Interviewer: A cysteine sits on a helix at this site, which belongs to a SAM-dependent MTase RsmB/NOP-type domain-containing protein from Sulfolobaceae.

The target is: MYNHKFLRLPCSAKLVYKILEIKQSATFQEIKSETGLPDRTIREAIKKLKEEGLIKTGICLDDTRSRVYIISECLKIE

The starting minibinder, 68 residues long, is: SRREIVRIIGEGFGSGSERLERRALYRLIRMLRNASEEDRRFLLYQAIIQAEVLMDEEALRLIEKFRQ

A model of the two together, with the target as the first chain:
Amino acid sequence: MYNHKFLRLPCSAKLVYKILEIKQSATFQEIKSETGLPDRTIREAIKKLKEEGLIKTGICLDDTRSRVYIISECLKIE
Amino acid sequence: SRREIVRIIGEGFGSGSERLERRALYRLIRMLRNASEEDRRFLLYQAIIQAEVLMDEEALRLIEKFRQ
């Protein structure tokens, strides 16, 4: 069961969150390549997820100059 | 193809309409019936995510048949 933070998200933000939950981290382009969402939609989804404290921006381990989006909080409840 | 799968997702979930999002989900499930071995993994991955996002339990049951 998902907590209320997830349930209140727009569906595009839920989609981005689910992808990040599975991958643990992803760049903007990785999210775009898997969703086909318009760039603005992805940016708005990321903004909302960051506002809710659900993700954060981090550094790609394979390329420390790259930015990745990382799950901050697991929303699933057993 | 992967490109077509991604296009379907973007059009559905980019619309902001639950009706169109659900239509896209069921289109992906239909594609599983005829999916190439190469596309099957990506289709399953995306269909499961979409079904969970929409909280569509019937879709999840249908998708499960293809995971075996």

How are mutations in the binder judged?

Designer: Each design is compared with the incumbent, the best so far. Both the structures and the changes in binding are computed, not measured.

Interviewer: What happens with G to F at position 10 and L to V at position 54?

Designer: The pair is predicted to be strongly deleterious. In the binder's first helix, G10 makes a backbone-to-backbone hydrogen bond with target T35, while L54 in the third helix only grazes target C11. The mutant cannot be placed reliably. A ring may crowd that close backbone approach, but neither mutation is isolated.

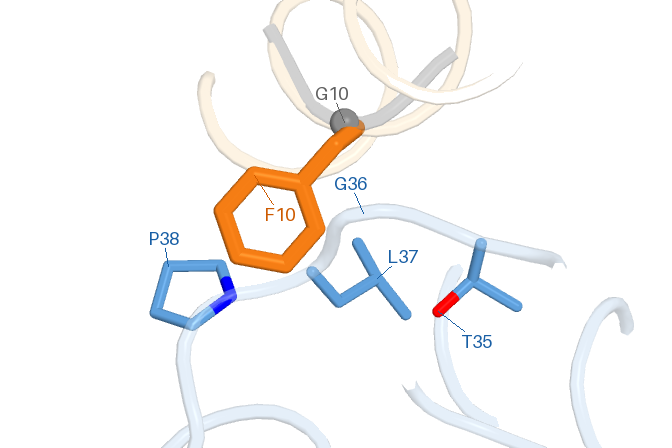
G to F at position 10, overlaid on the incumbent's pose near target T35 and G36, with the old side chain gray, the new orange and target residues blue. Dashes in these pictures mark polar contacts in a single prediction; the description keeps to bonds found in a majority of the models.

Interviewer: And E to Q at position 52?

Designer: That is predicted to be neutral, so the incumbent stays. E52, in the third helix, lies against target K18 and forms a salt bridge with it. Glutamine keeps the packing and offers a hydrogen bond instead, suggesting the charge is dispensable.

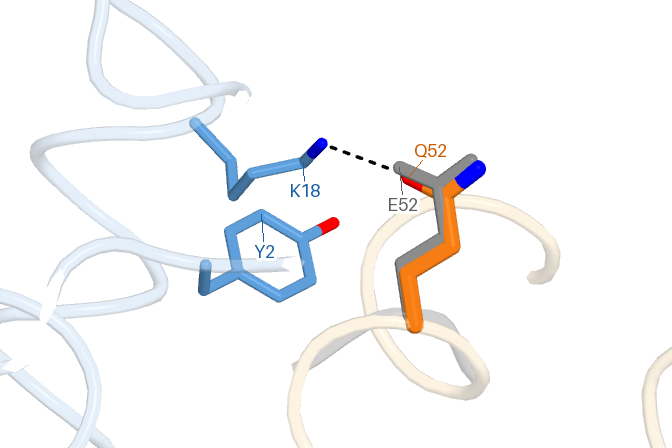
E to Q at position 52, with target Y2 and K18.

Interviewer: What about E to R at position 64?

Designer: The prediction is again neutral, and the mutation is not kept. Neither side chain makes lasting contact with the target from the fourth helix.

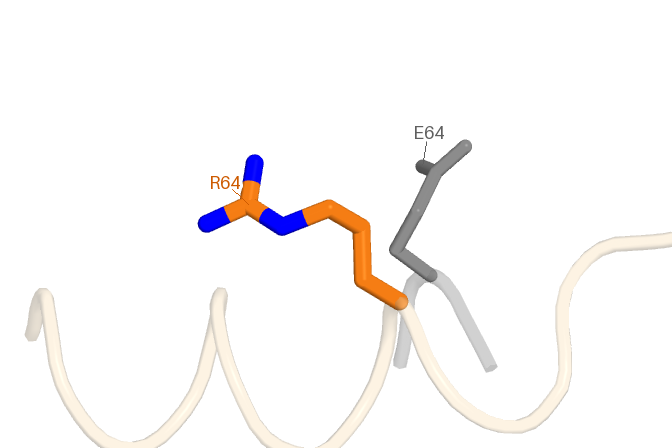
E to R at position 64, with no target residue nearby.

Interviewer: How does F to E at position 13 fare?

Designer: It is predicted to be highly deleterious. F13, in the first helix, rests against target C11 and L15, and with glutamate no dependable binding arrangement emerges. Burying a charge on that nonpolar patch is probably costly.

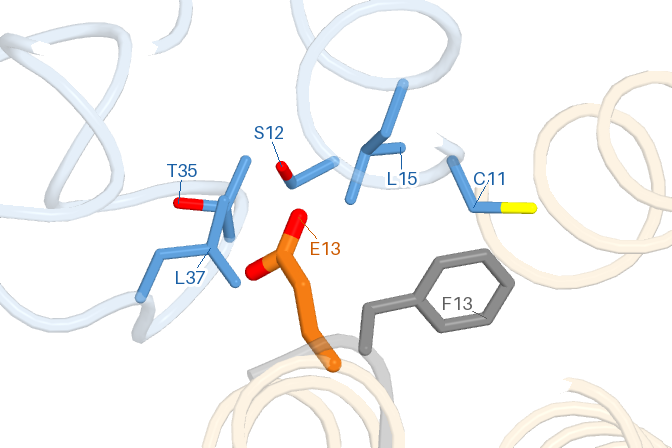
F to E at position 13, overlaid near target C11 and L15.

Interviewer: Take F to L at position 13 with E to A at position 52.

Designer: Together they are predicted to be strongly deleterious, leaving the binder's placement uncertain. Leucine may cover target C11 and L15 less fully than the ring, and alanine cannot pair with target K18. Either could be responsible.

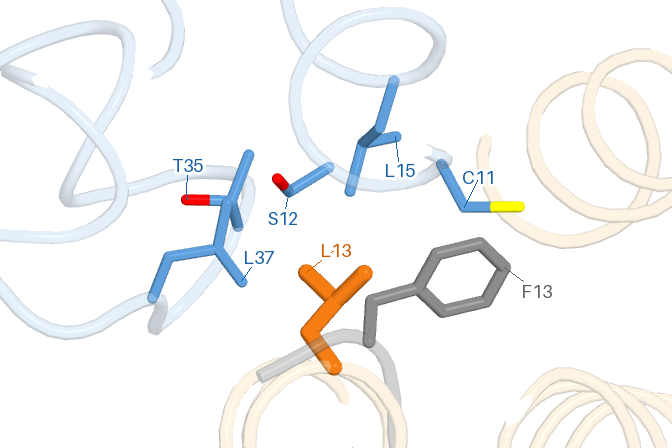
F to L at position 13, overlaid near target C11 and L15.

Interviewer: What does I to F at position 9 do?

Designer: The predicted effect is severely deleterious. I9 sits in the first helix against target T35, and the mutant has no trustworthy pose. Both side chains are hydrophobic, so size or shape is the likely problem.

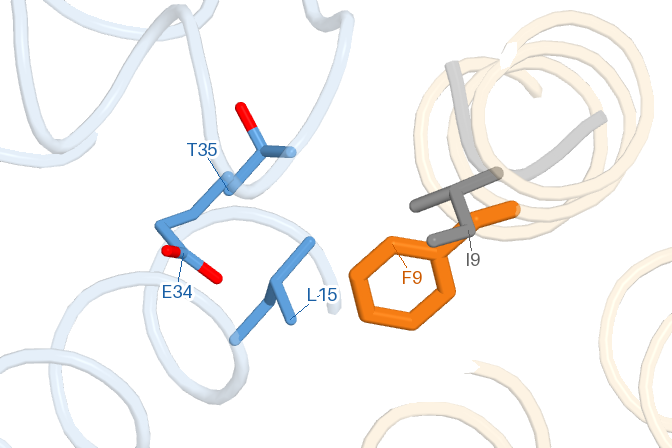
I to F at position 9, with target L15, E34 and T35.

Interviewer: And F to L at position 13, Q to A at position 46 and E to R at position 52?

Designer: This design is predicted to be strongly deleterious, with no reliable docking. It removes the ring from target C11 and L15, deletes the side chain that hydrogen bonds to the backbone of target E34, and may repel target K18. Those costs cannot be separated.

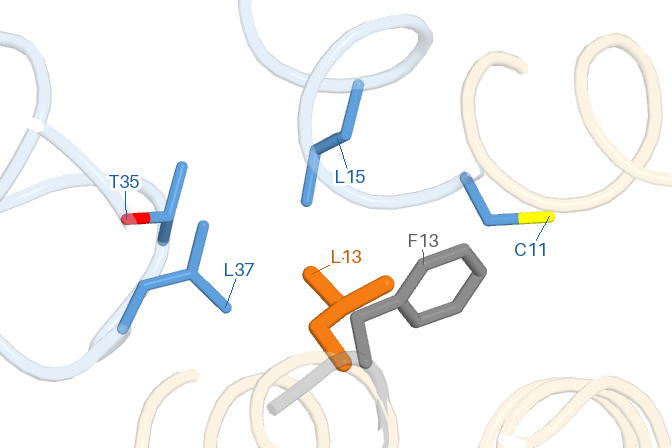
F to L at position 13, overlaid near target C11, L15 and T35.

Interviewer: What about E to I at position 21 with Q to M at position 46?

Designer: The pair is predicted to be beneficial and becomes the incumbent. In the second helix, I21 meets target C11 as glutamate does, and plausibly suits that nonpolar side chain better. In the third, M46 gives up the hydrogen bond and merely brushes target L15 and E34. Neither earns the credit alone.

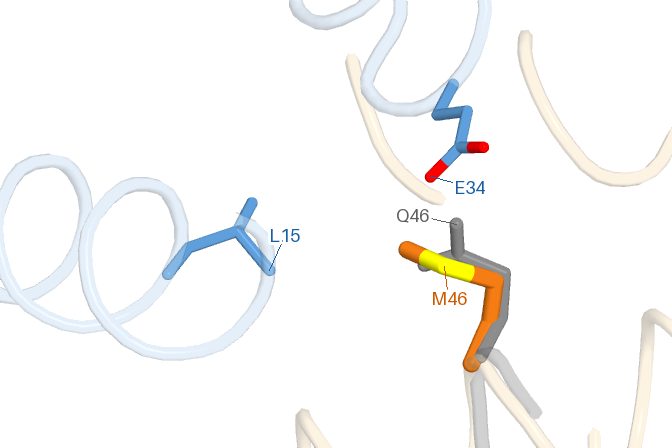
Q to M at position 46, with target L15 and E34.

Interviewer: How about V to N at position 53?

Designer: It is predicted to be highly deleterious. V53 nestles against target C11 and K14 from the third helix, whereas the mutant finds no convincing fit. A polar amide there may lose water without gaining partners.

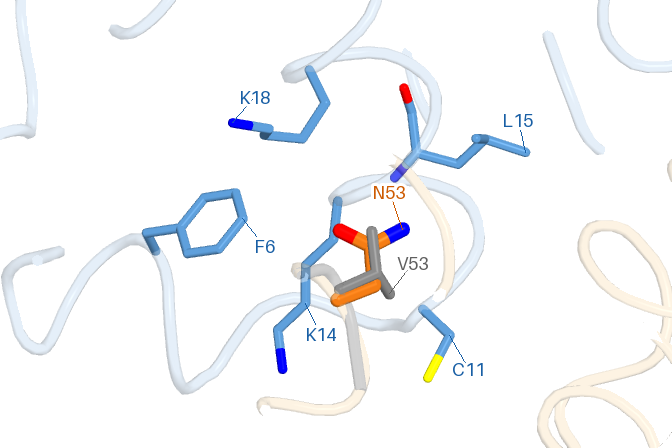
V to N at position 53, overlaid near target C11, K14 and L15.

Interviewer: Consider V to A at position 6 and Y to M at position 45.

Designer: They are predicted to be deleterious. V6, in the first helix, leans on target E34, while alanine only skims that region. Y45, in the third, touches target I22 and E34 and hydrogen bonds to the latter; methionine retains just I22. Binder M46 picks up target I19, apparently too little compensation.

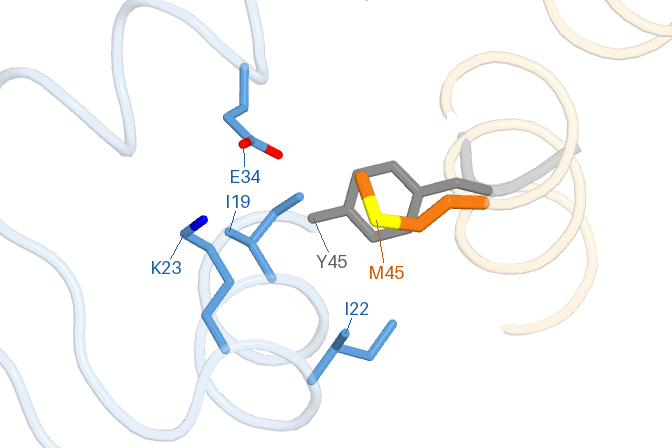
Y to M at position 45, with target I19, I22 and E34.

Interviewer: And F to R at position 13 with E to Q at position 52?

Designer: The prediction is strongly deleterious, and the new contacts cannot be trusted. Since Q52 alone is neutral in the starting binder, suspicion falls on arginine, which brings charge to target C11 and L15.

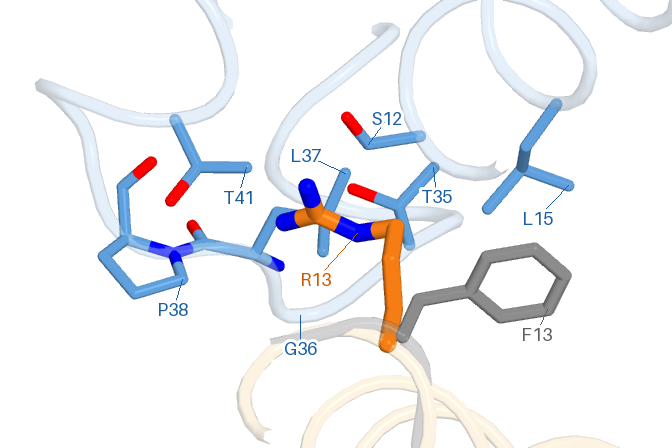
F to R at position 13, overlaid near target S12, L15 and L37.

Interviewer: What comes of F to V at position 42?

Designer: That is predicted to be deleterious. F42, in the third helix, lightly touches target E34, and valine makes no stable contact. Binder V6 also loses its packing against target E34, I9 against target T35, and Y45 loses its hydrogen bond. The ring may brace its neighbours.

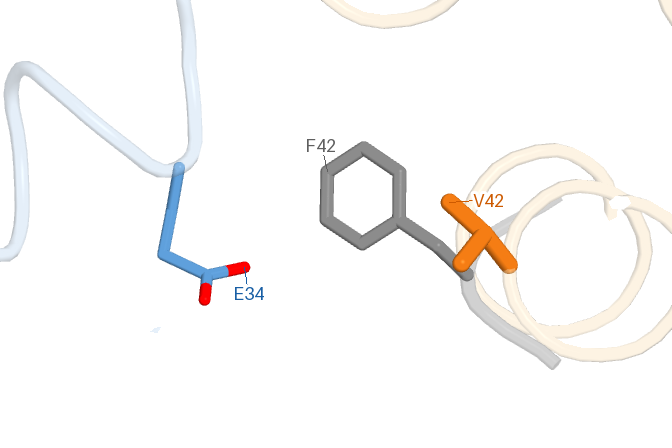
F to V at position 42, with target E34.

Interviewer: Take E to R at position 4, A to S at position 47 and F to A at position 66.

Designer: These are predicted to be beneficial, and all are carried forward. They lie in the first, third and fourth helices, with no persistent target contact before or after. The contacts do not explain the gain.

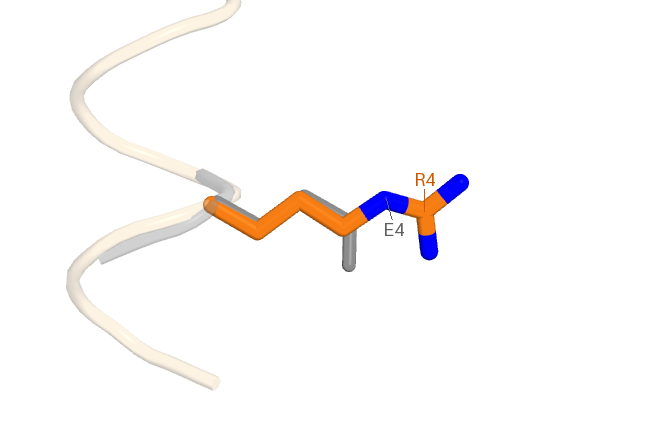
E to R at position 4, with no target residue nearby.

Interviewer: What about F to D at position 42, I to A at position 49 and E to I at position 52?

Designer: The combination is predicted to be severely deleterious, with no credible pose. In the incumbent, F42 now rests on target E34, I49 spans target K18 and I22, and E52 pairs with that lysine. Repulsion between acids, lost packing and the missing salt bridge could all contribute.

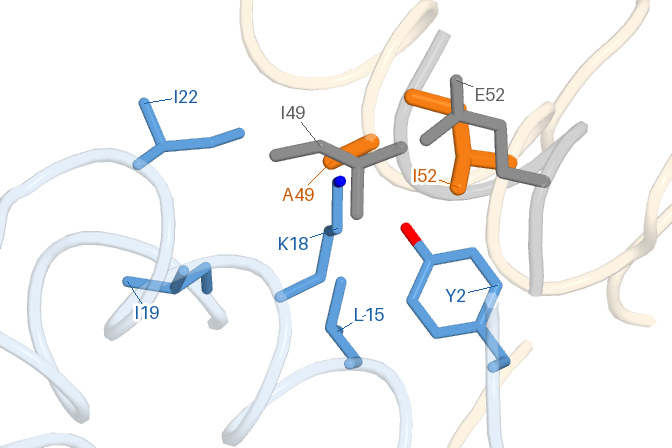
E to I at position 52 and I to A at position 49, with target K18 and I22.

Interviewer: And I to L at position 21?

Designer: It is predicted to be deleterious. Both isomers lie against target C11, so the contacts offer no explanation, though branching may affect the fit.

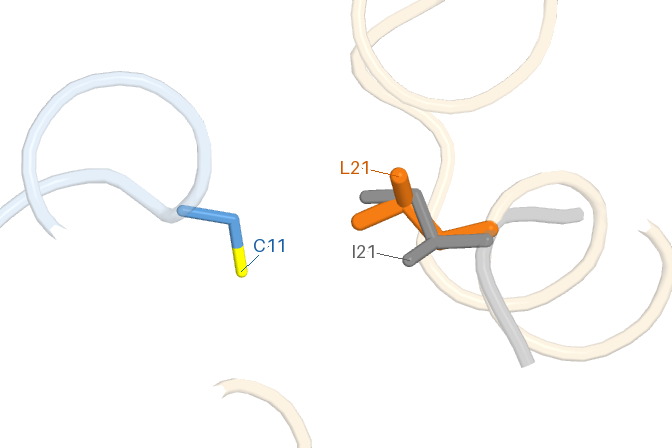
I to L at position 21, with target C11.

Interviewer: How do G to A at position 14 and Y to F at position 45 fare?

Designer: They are predicted to be strongly deleterious. G14, in the first helix, grazes target L37 and P38, while alanine presses on the proline. F45 touches target I19 and I22 but loses E34, lacking the hydroxyl for that hydrogen bond. Binder R2 gains a salt bridge to target E34 and M46 reaches target I19, yet binder I9, F42 and E52 lose packing. Either mutation might be shifting the interface.

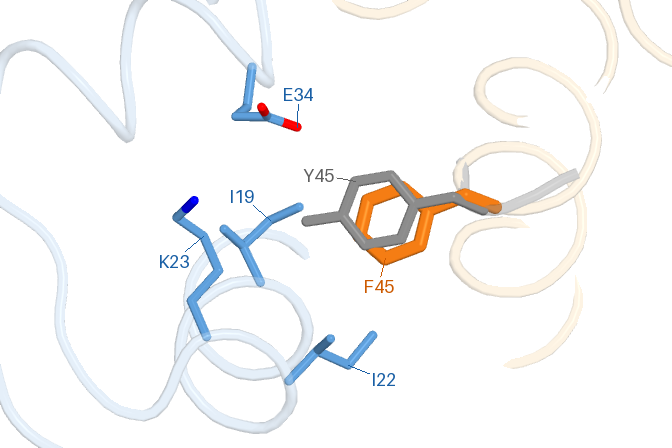
Y to F at position 45, with target I19, I22 and E34.

Interviewer: Consider V to A at position 6, I to E at position 21 and Y to M at position 45.

Designer: The predicted effect is deleterious. E21 still meets target C11, but A6 only skims the surface, and M45 keeps target I22 without E34. Binder M46 gains target I19, while E52 loses packing against target K18. A looser hold on target E34 is again a plausible cause.

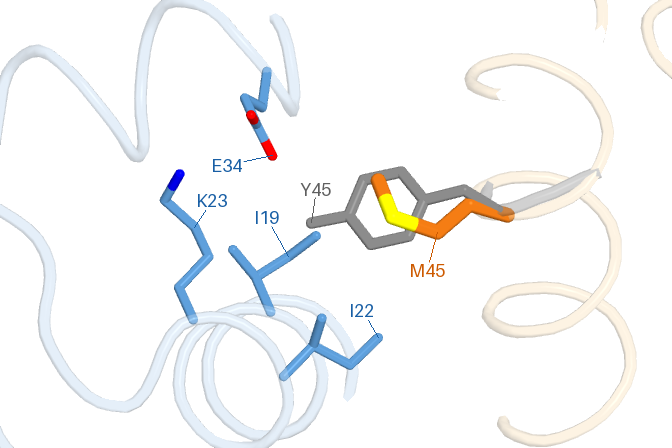
Y to M at position 45, with target I22, K23 and E34.

Interviewer: And V to A at position 6, I to T at position 9 and Y to K at position 45?

Designer: This design is predicted to be highly deleterious and cannot be positioned with confidence. The original side chains cover target E34, T35 and I22, and smaller or more polar replacements probably sacrifice too much packing.

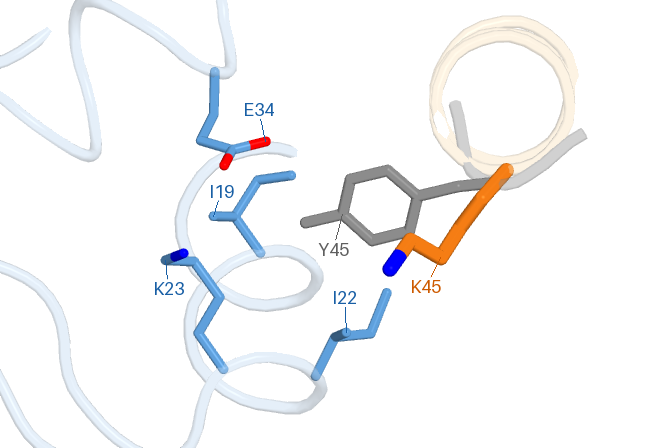
Y to K at position 45, with target I22 and E34.

Interviewer: What does Q to M at position 50 do?

Designer: It is predicted to be beneficial and is kept. Neither residue holds a target contact from this third-helix position, so the reason is unclear. Methionine might stabilize the binder itself.

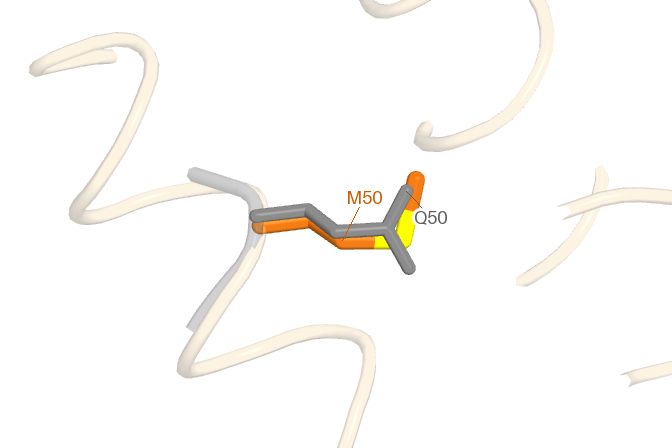
Q to M at position 50, with no target residue nearby.

Interviewer: Which design is best overall?

Designer: This incumbent, carrying R4, I21, M46, S47, M50 and A66. Its predicted binding is far better than the starting binder's, and its interface is modelled with confidence.

Its sequence is: SRRRIVRIIGEGFGSGSERLIRRALYRLIRMLRNASEEDRRFLLYMSIIMAEVLMDEEALRLIEKARQ

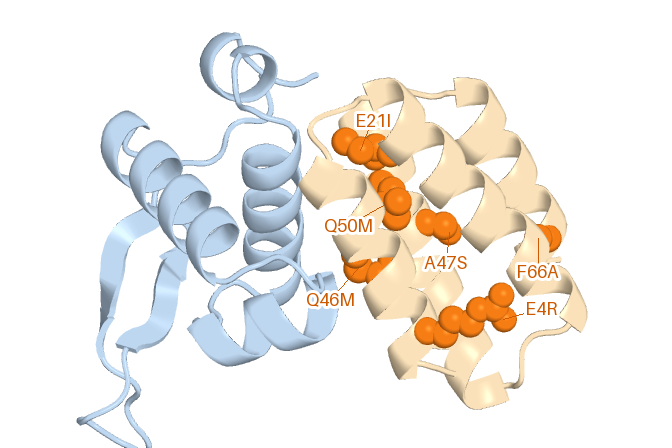
The final complex, with the target pale blue, the binder pale orange and side chains that differ from the start as orange spheres.

Interviewer: What does this target want from a binder?

Designer: The predictions favor nonpolar side chains around target C11: an aromatic F13, which also covers target L15, and the branched I21 and V53. At target T35 they favor binder I9 and a compact G10 with its backbone hydrogen bond. Around target E34 they favor binder V6, F42 and Y45, the tyrosine supplying a hydrogen bond while reaching target I22. Target K18 suits hydrophobic I49 and a polar partner at binder position 52, either glutamate or glutamine.

They disfavor charge at binder position 13, asparagine at 53, an aromatic ring at 9, trimming the ring at 42, and even leucine at 21. Hydrophobicity seems to need the matching shape, and positions outside the interface can still bring predicted gains.